User: A lone cysteine sits among the helices of this site on glycoprotein FP21 from Reticulomyxa filosa.

The target: MLIVTDPSTTEIPVKKVKGDILALIVDYLKHHDGKVPAEIAKPIRSVKMEKIVEDKWDADFINNMSKKVIFQVILGANYMDVPSLLHLGCAKIATLIKGKSPDEIKQILSDDSDKVETKTDA

The starting minibinder, 71 residues long: QKKSEEELDKELEKLLEEAEEQKEKAEEKGNPHRAIELFIAIMLANYFDDEDKEPFIEYIREVLEEIKKNQ

Structure prediction before any mutation:
Amino acid sequence: MLIVTDPSTTEIPVKKVKGDILALIVDYLKHHDGKVPAEIAKPIRSVKMEKIVEDKWDADFINNMSKKVIFQVILGANYMDVPSLLHLGCAKIATLIKGKSPDEIKQILSDDSDKVETKTDA
Amino acid sequence: QKKSEEELDKELEKLLEEAEEQKEKAEEKGNPHRAIELFIAIMLANYFDDEDKEPFIEYIREVLEEIKKNQ
């Protein structure tokens, strides 16, 4: 168990969910209204979230996020102890990786942190 | 052919333990994107069927080797 309270470790990331990521997590919690959605079957057997989750809203919710946002939602869900959202995010990333080579997987999982500098709108 | 399913599962488990160690080291060194990458990889381990498990194992092995070469 890692305890990160020592001032000498100031480089440890702040474990606070930021505003736009928090808003997404709150939207998810509001949609489910305290109910726990059906578990996502593992392993996944499709690259389409619509075939993986029972709730179409959950599929649309996660499908509208970029990889960077999904990573942040996964981290935020883990921090806030929202396991159903954590698994939803993980399932989505798994759909992106399914059928990919090791090099493609590395690109997908490493691409969120240092090269997101777009001047052009999508 | 390829390794047995049991051998792949044991290799994956070993790599995930190492990935956990490297995630903690990345956090200590102030490399949050590496730490996030490793965390997500660890969480993903159970999501893949046999077809995808072997490429995923190779990916983890390559990342860990890369980390060791760079300290």

How do they meet?

Model: Every structure and binding effect described here is computed, not measured. The binder's second helix lies across the cysteine, target C90, and its nonpolar neighbours. The following loop reaches target K98, and the third helix runs beside target P102 through L109.

User: What do the binder mutations F to K at position 39 and L to Q at position 44 do?

Model: Predicted affinity falls. On the second helix, F39 rests against target L75 and N78, whereas lysine only hydrogen-bonds to N78. Q44 hydrogen-bonds to the target backbone at C90 and A94 but loses L109. These polar bonds probably repay the lost nonpolar contact poorly.

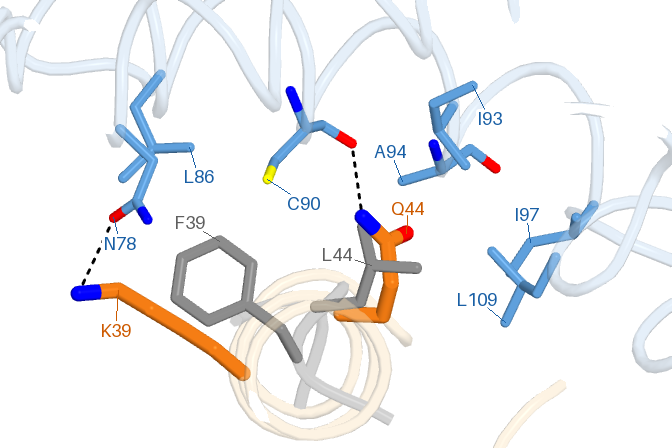
Positions 39 (F to K) and 44 (L to Q) near target N78, C90 and A94, with old side chains gray, new ones orange and target residues blue. Here and below, any dashes link polar atoms that lie close in one sampled model; a bond that most other predictions lack is treated as absent in the text.

User: And K to M at position 3 with F to L at position 39?

Model: Computed binding goes down relative to the start. Loop position 3 has no lasting target contact either way. L39 keeps target N78 but loses L75, suggesting that the ring's reach matters.

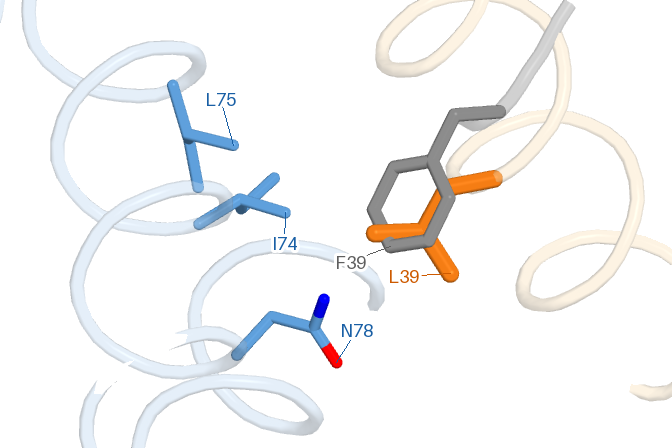
F to L at position 39, near target I74, L75 and N78.

User: What about Y to L at position 47 and P to L at position 55?

Model: Predicted affinity holds steady. At the second helix's end, L47 loses target A91 and the hydrogen bond to H87, but retains the backbone bond to I44. On the third helix, position 55 still touches target P102.

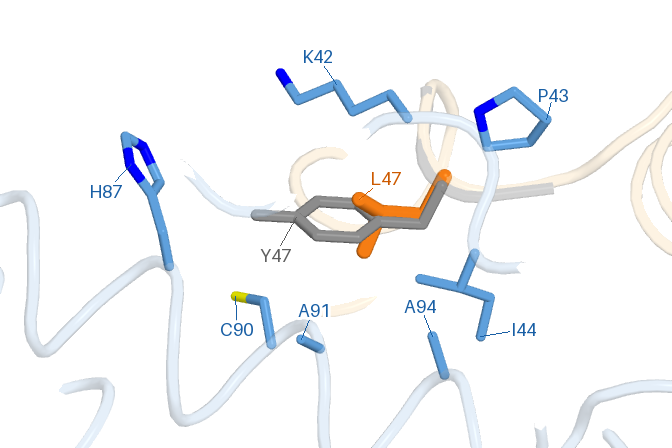
Y to L at position 47, near target I44, H87 and C90.

User: I to V at position 36, I to L at position 40 and Y to R at position 47?

Model: Computed binding is about level, so the start remains the running best. On the second helix, V36 keeps target L75, while L40 keeps target F71 and adds I74. R47 preserves the hydrogen bonds despite approaching the target's positive K42.

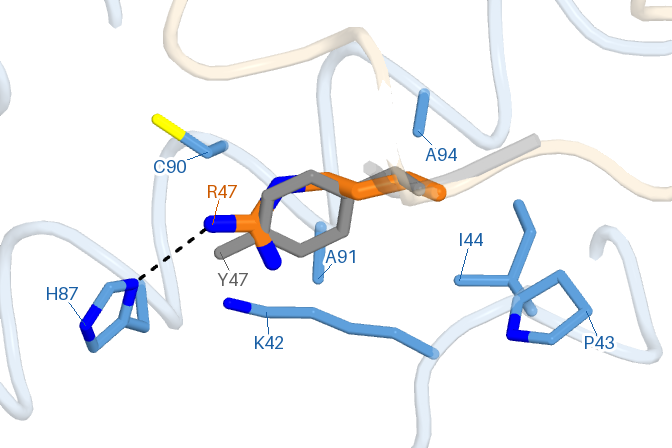
Y to R at position 47, near target K42, I44 and H87.

User: M to N at position 43 and E to R at position 62?

Model: The modelled interface improves, making this the running best. On the third helix, arginine replaces a like-charge pairing with a salt bridge to target D103. On the second, N43 largely withdraws from target L86 and C90, while binder F39 gains target L86. Either mutation could be responsible.

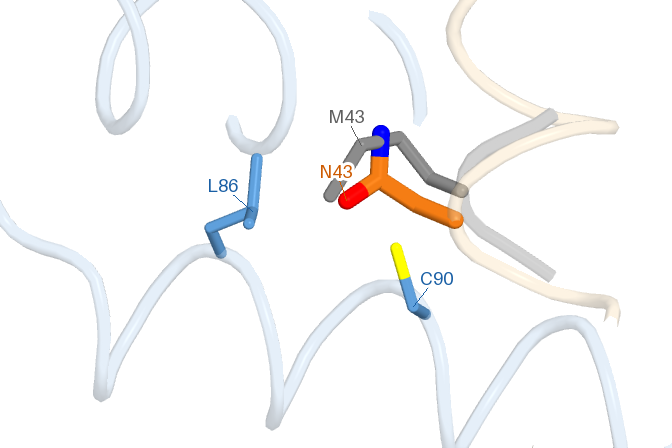
M to N at position 43, near target L86 and C90.

User: D to E at position 49, D to L at position 52 and F to E at position 56?

Model: The predicted loss is large. Loop residue D49 and third-helix D52 both form salt bridges with target K98. Afterwards the binder shifts, E49 pairs with target R45, L52 has no stable partner, and E56 brings charge against target I105. Abandoning K98 plausibly contributes.

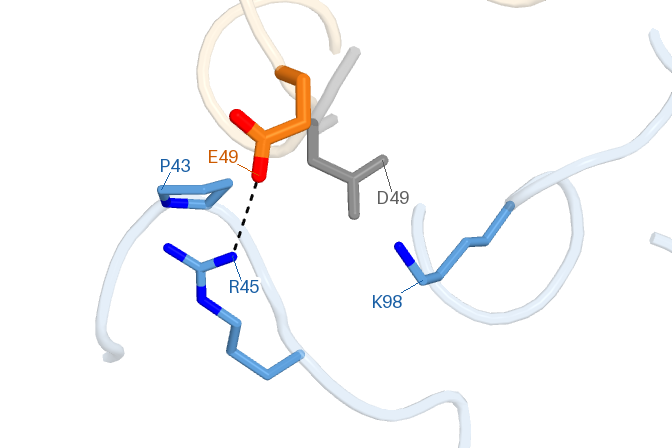
D to E at position 49, near target P43, R45 and K98.

User: F to H at position 48, R to N at position 62 and E to T at position 66?

Model: Predicted affinity hardly moves. In the loop, H48 keeps target I97 but loses A94, and position 66 gives up only a marginal contact. The bridge to target D103 disappears, perhaps offset by a new one between binder E37 and target K106.

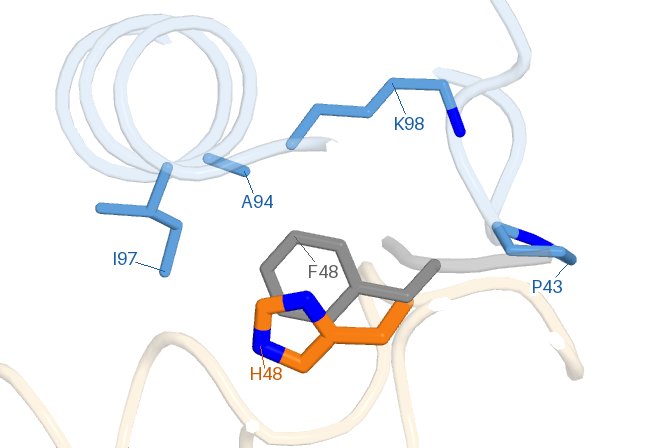
F to H at position 48, near target A94 and I97.

User: F to M at position 39, I to K at position 40 and Y to E at position 59?

Model: Computed binding goes down sharply, and the binder cannot be placed reliably. Beforehand, binder I40 meets target F71, and third-helix Y59 covers target I105, K106 and L109. Charges probably suit these largely nonpolar patches badly.

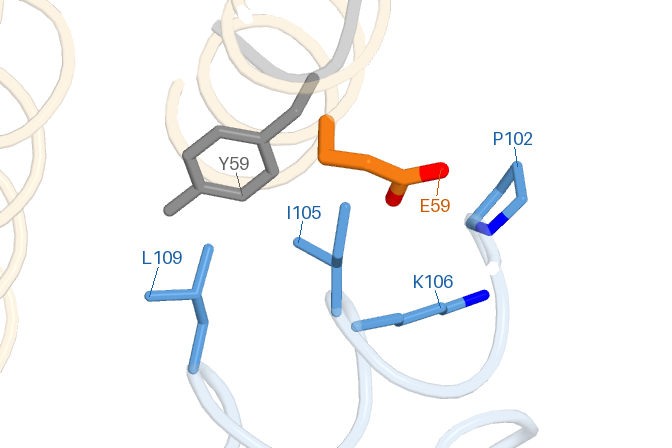
Y to E at position 59, near target I105, K106 and L109.

User: F to L at position 39 with N to Q at position 70?

Model: This is predicted to diminish binding. Position 70 makes no persistent target contact, while L39 loses target L75 and L86, again implicating the missing ring.

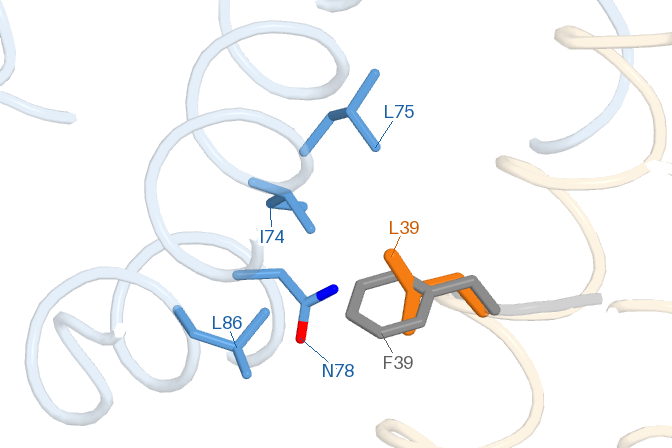
F to L at position 39, near target L75, N78 and L86.

User: N to P at position 46 and P to V at position 55?

Model: Modelled binding is essentially unchanged. Late in the second helix, P46 settles against target K42, which asparagine only grazes. V55 keeps target P102 and adds S101, without evident benefit.

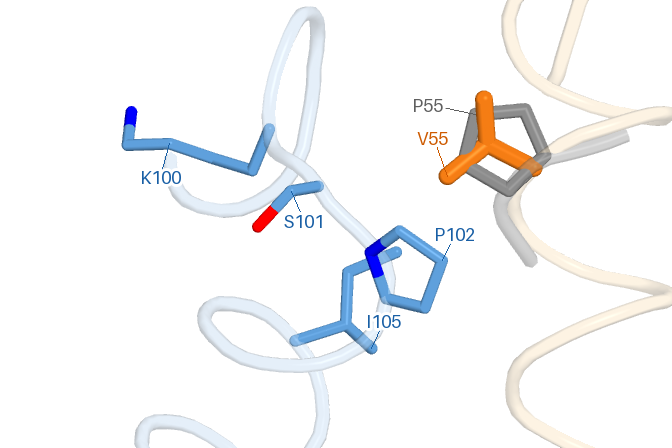
P to V at position 55, near target S101 and P102.

User: What if P to V at position 55 accompanies F to L at position 39?

Model: Predicted affinity falls. L39 again loses target L75 and L86, and binder D49 loses its salt bridge. Since V55 is tolerated in the previous design, leucine is the likelier cause.

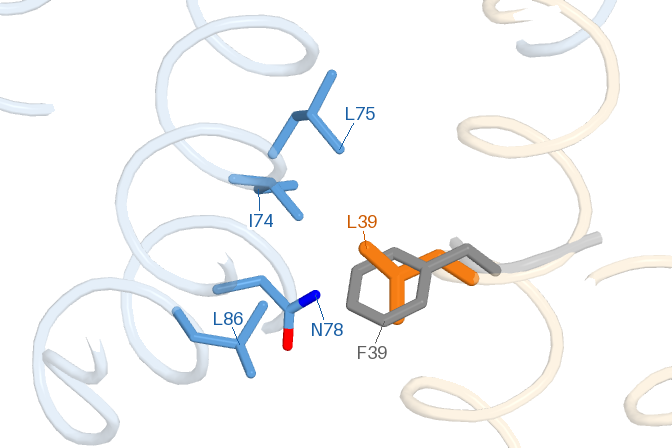
F to L at position 39, beside target I74, L75, N78 and L86.

User: I to N at position 36, D to L at position 52 and Y to L at position 59?

Model: The modelled interface deteriorates greatly. The binder shifts, and although N36 still meets target L75, L52 cannot form a salt bridge with target K98, and L59 trades target L109 for L2. The blame cannot be apportioned.

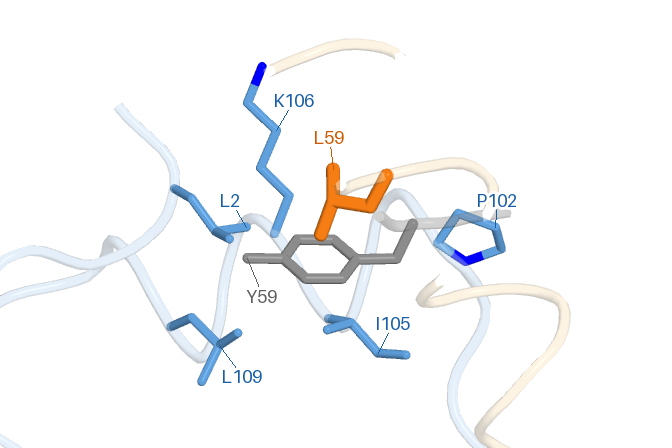
Y to L at position 59, near target L2, I105 and L109.

User: F to K at position 39, L to F at position 44 and P to L at position 55?

Model: A large predicted loss follows. K39 merely brushes target N78, F44 exchanges target A94 for I97, and L55 only skims target P102. Extra bulk at 44 may compound the loss of the ring at 39.

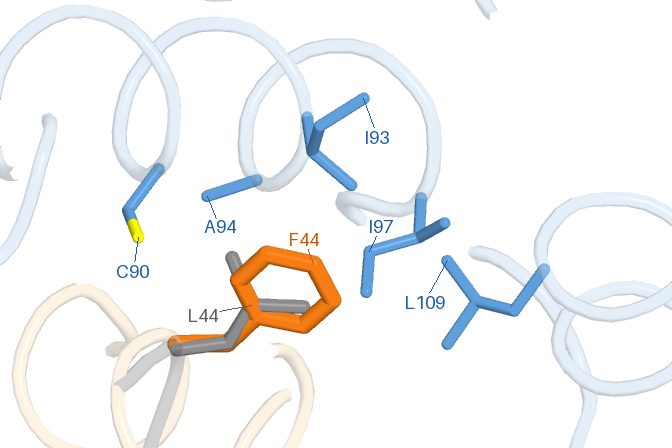
L to F at position 44, near target C90, I93 and I97.

User: L to A at position 44, P to A at position 55 and E to Q at position 66?

Model: This is predicted to boost binding and becomes the running best. A44 only grazes target C90, I93 and A94, A55 keeps target P102, and Q66 has no lasting partner. Elsewhere, binder E37, I40 and Y47 gain target L109, I93 and I40, respectively. A smaller residue at 44 may let the helix settle differently, though no design isolates it.

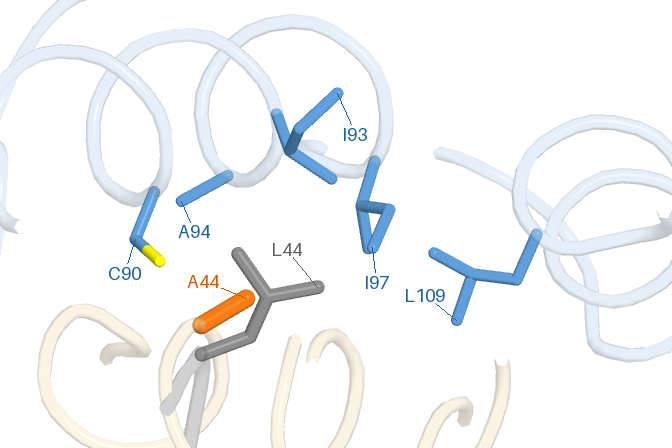
L to A at position 44, near target C90, I93 and A94.

User: A to D at position 44, Y to L at position 47 and F to Y at position 48?

Model: Predicted affinity falls steeply. The binder shifts, D44 finds no steady partner, L47 covers less of the target, and Y48 leaves target A94 and I97. Since L47 is tolerated earlier, the charge at 44 or the hydroxyl at 48 seems more suspect.

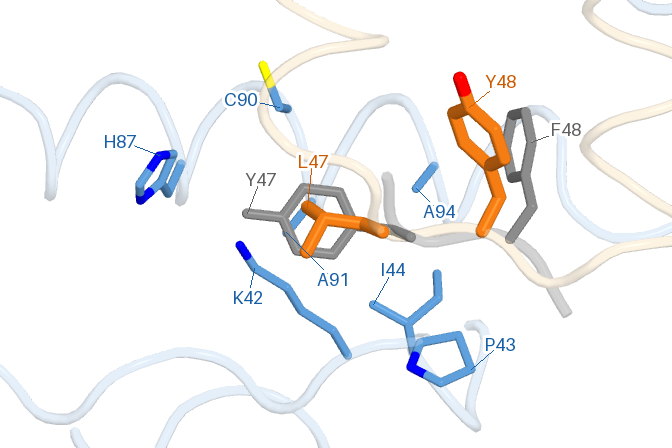
Y to L at position 47 and F to Y at position 48, near target P43, C90 and A94.

User: E to L at position 37 and R to Q at position 62?

Model: Computed binding goes down. On the second helix, L37 keeps target L109 but loses the salt bridge to K106, while Q62 scarcely reaches target D103. Losing both charge pairs is the likely cost.

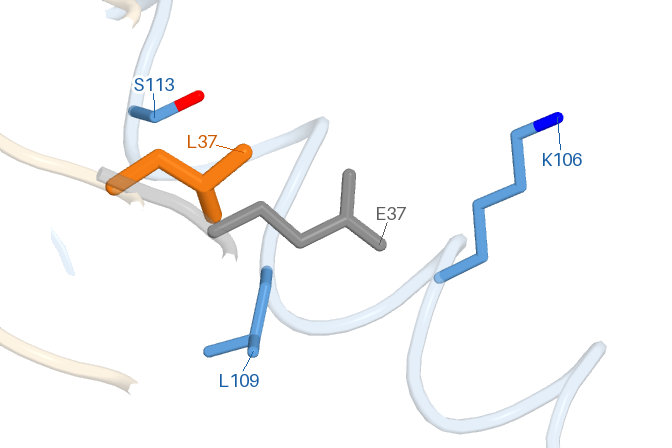
E to L at position 37, near target K106 and L109.

User: Which design is best overall?

Model: The one carrying N43, A44, A55, R62 and Q66, a predicted gain over the start with a confidently modelled interface: QKKSEEELDKELEKLLEEAEEQKEKAEEKGNPHRAIELFIAINAANYFDDEDKEAFIEYIRRVLEQIKKNQ

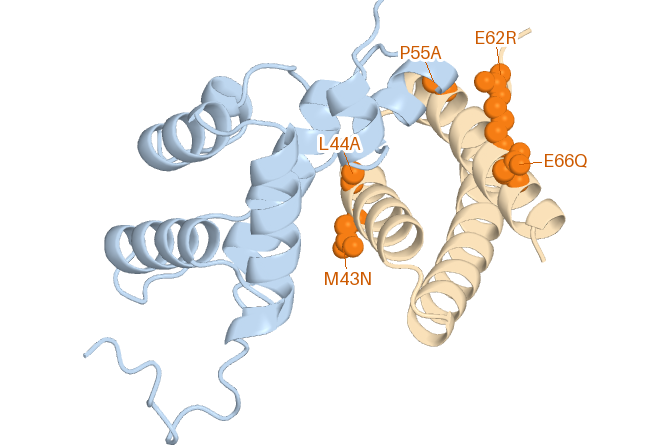
The final complex, with the target pale blue, the binder pale orange and side chains that differ from the start as orange spheres.

User: What does this target want from a binder?

Model: The predictions favor a nonpolar core: phenylalanine at binder position 39, aliphatic side chains at 36 and 40, and tyrosine at 59. Smaller residues at 43 and 44 appear to suit the surface around target C90. At the rim, they favor aspartates at 49 and 52 for target K98, glutamate at 37 for target K106, and arginine at 62 for target D103.

Position 55 tolerates several side chains, as does 47, whose backbone bonds to target I44. Although the evidence comes from combined mutations, the predictions argue against removing the ring at 39, placing charge at 40, 44 or 59, or stripping target K98 of its acidic partners.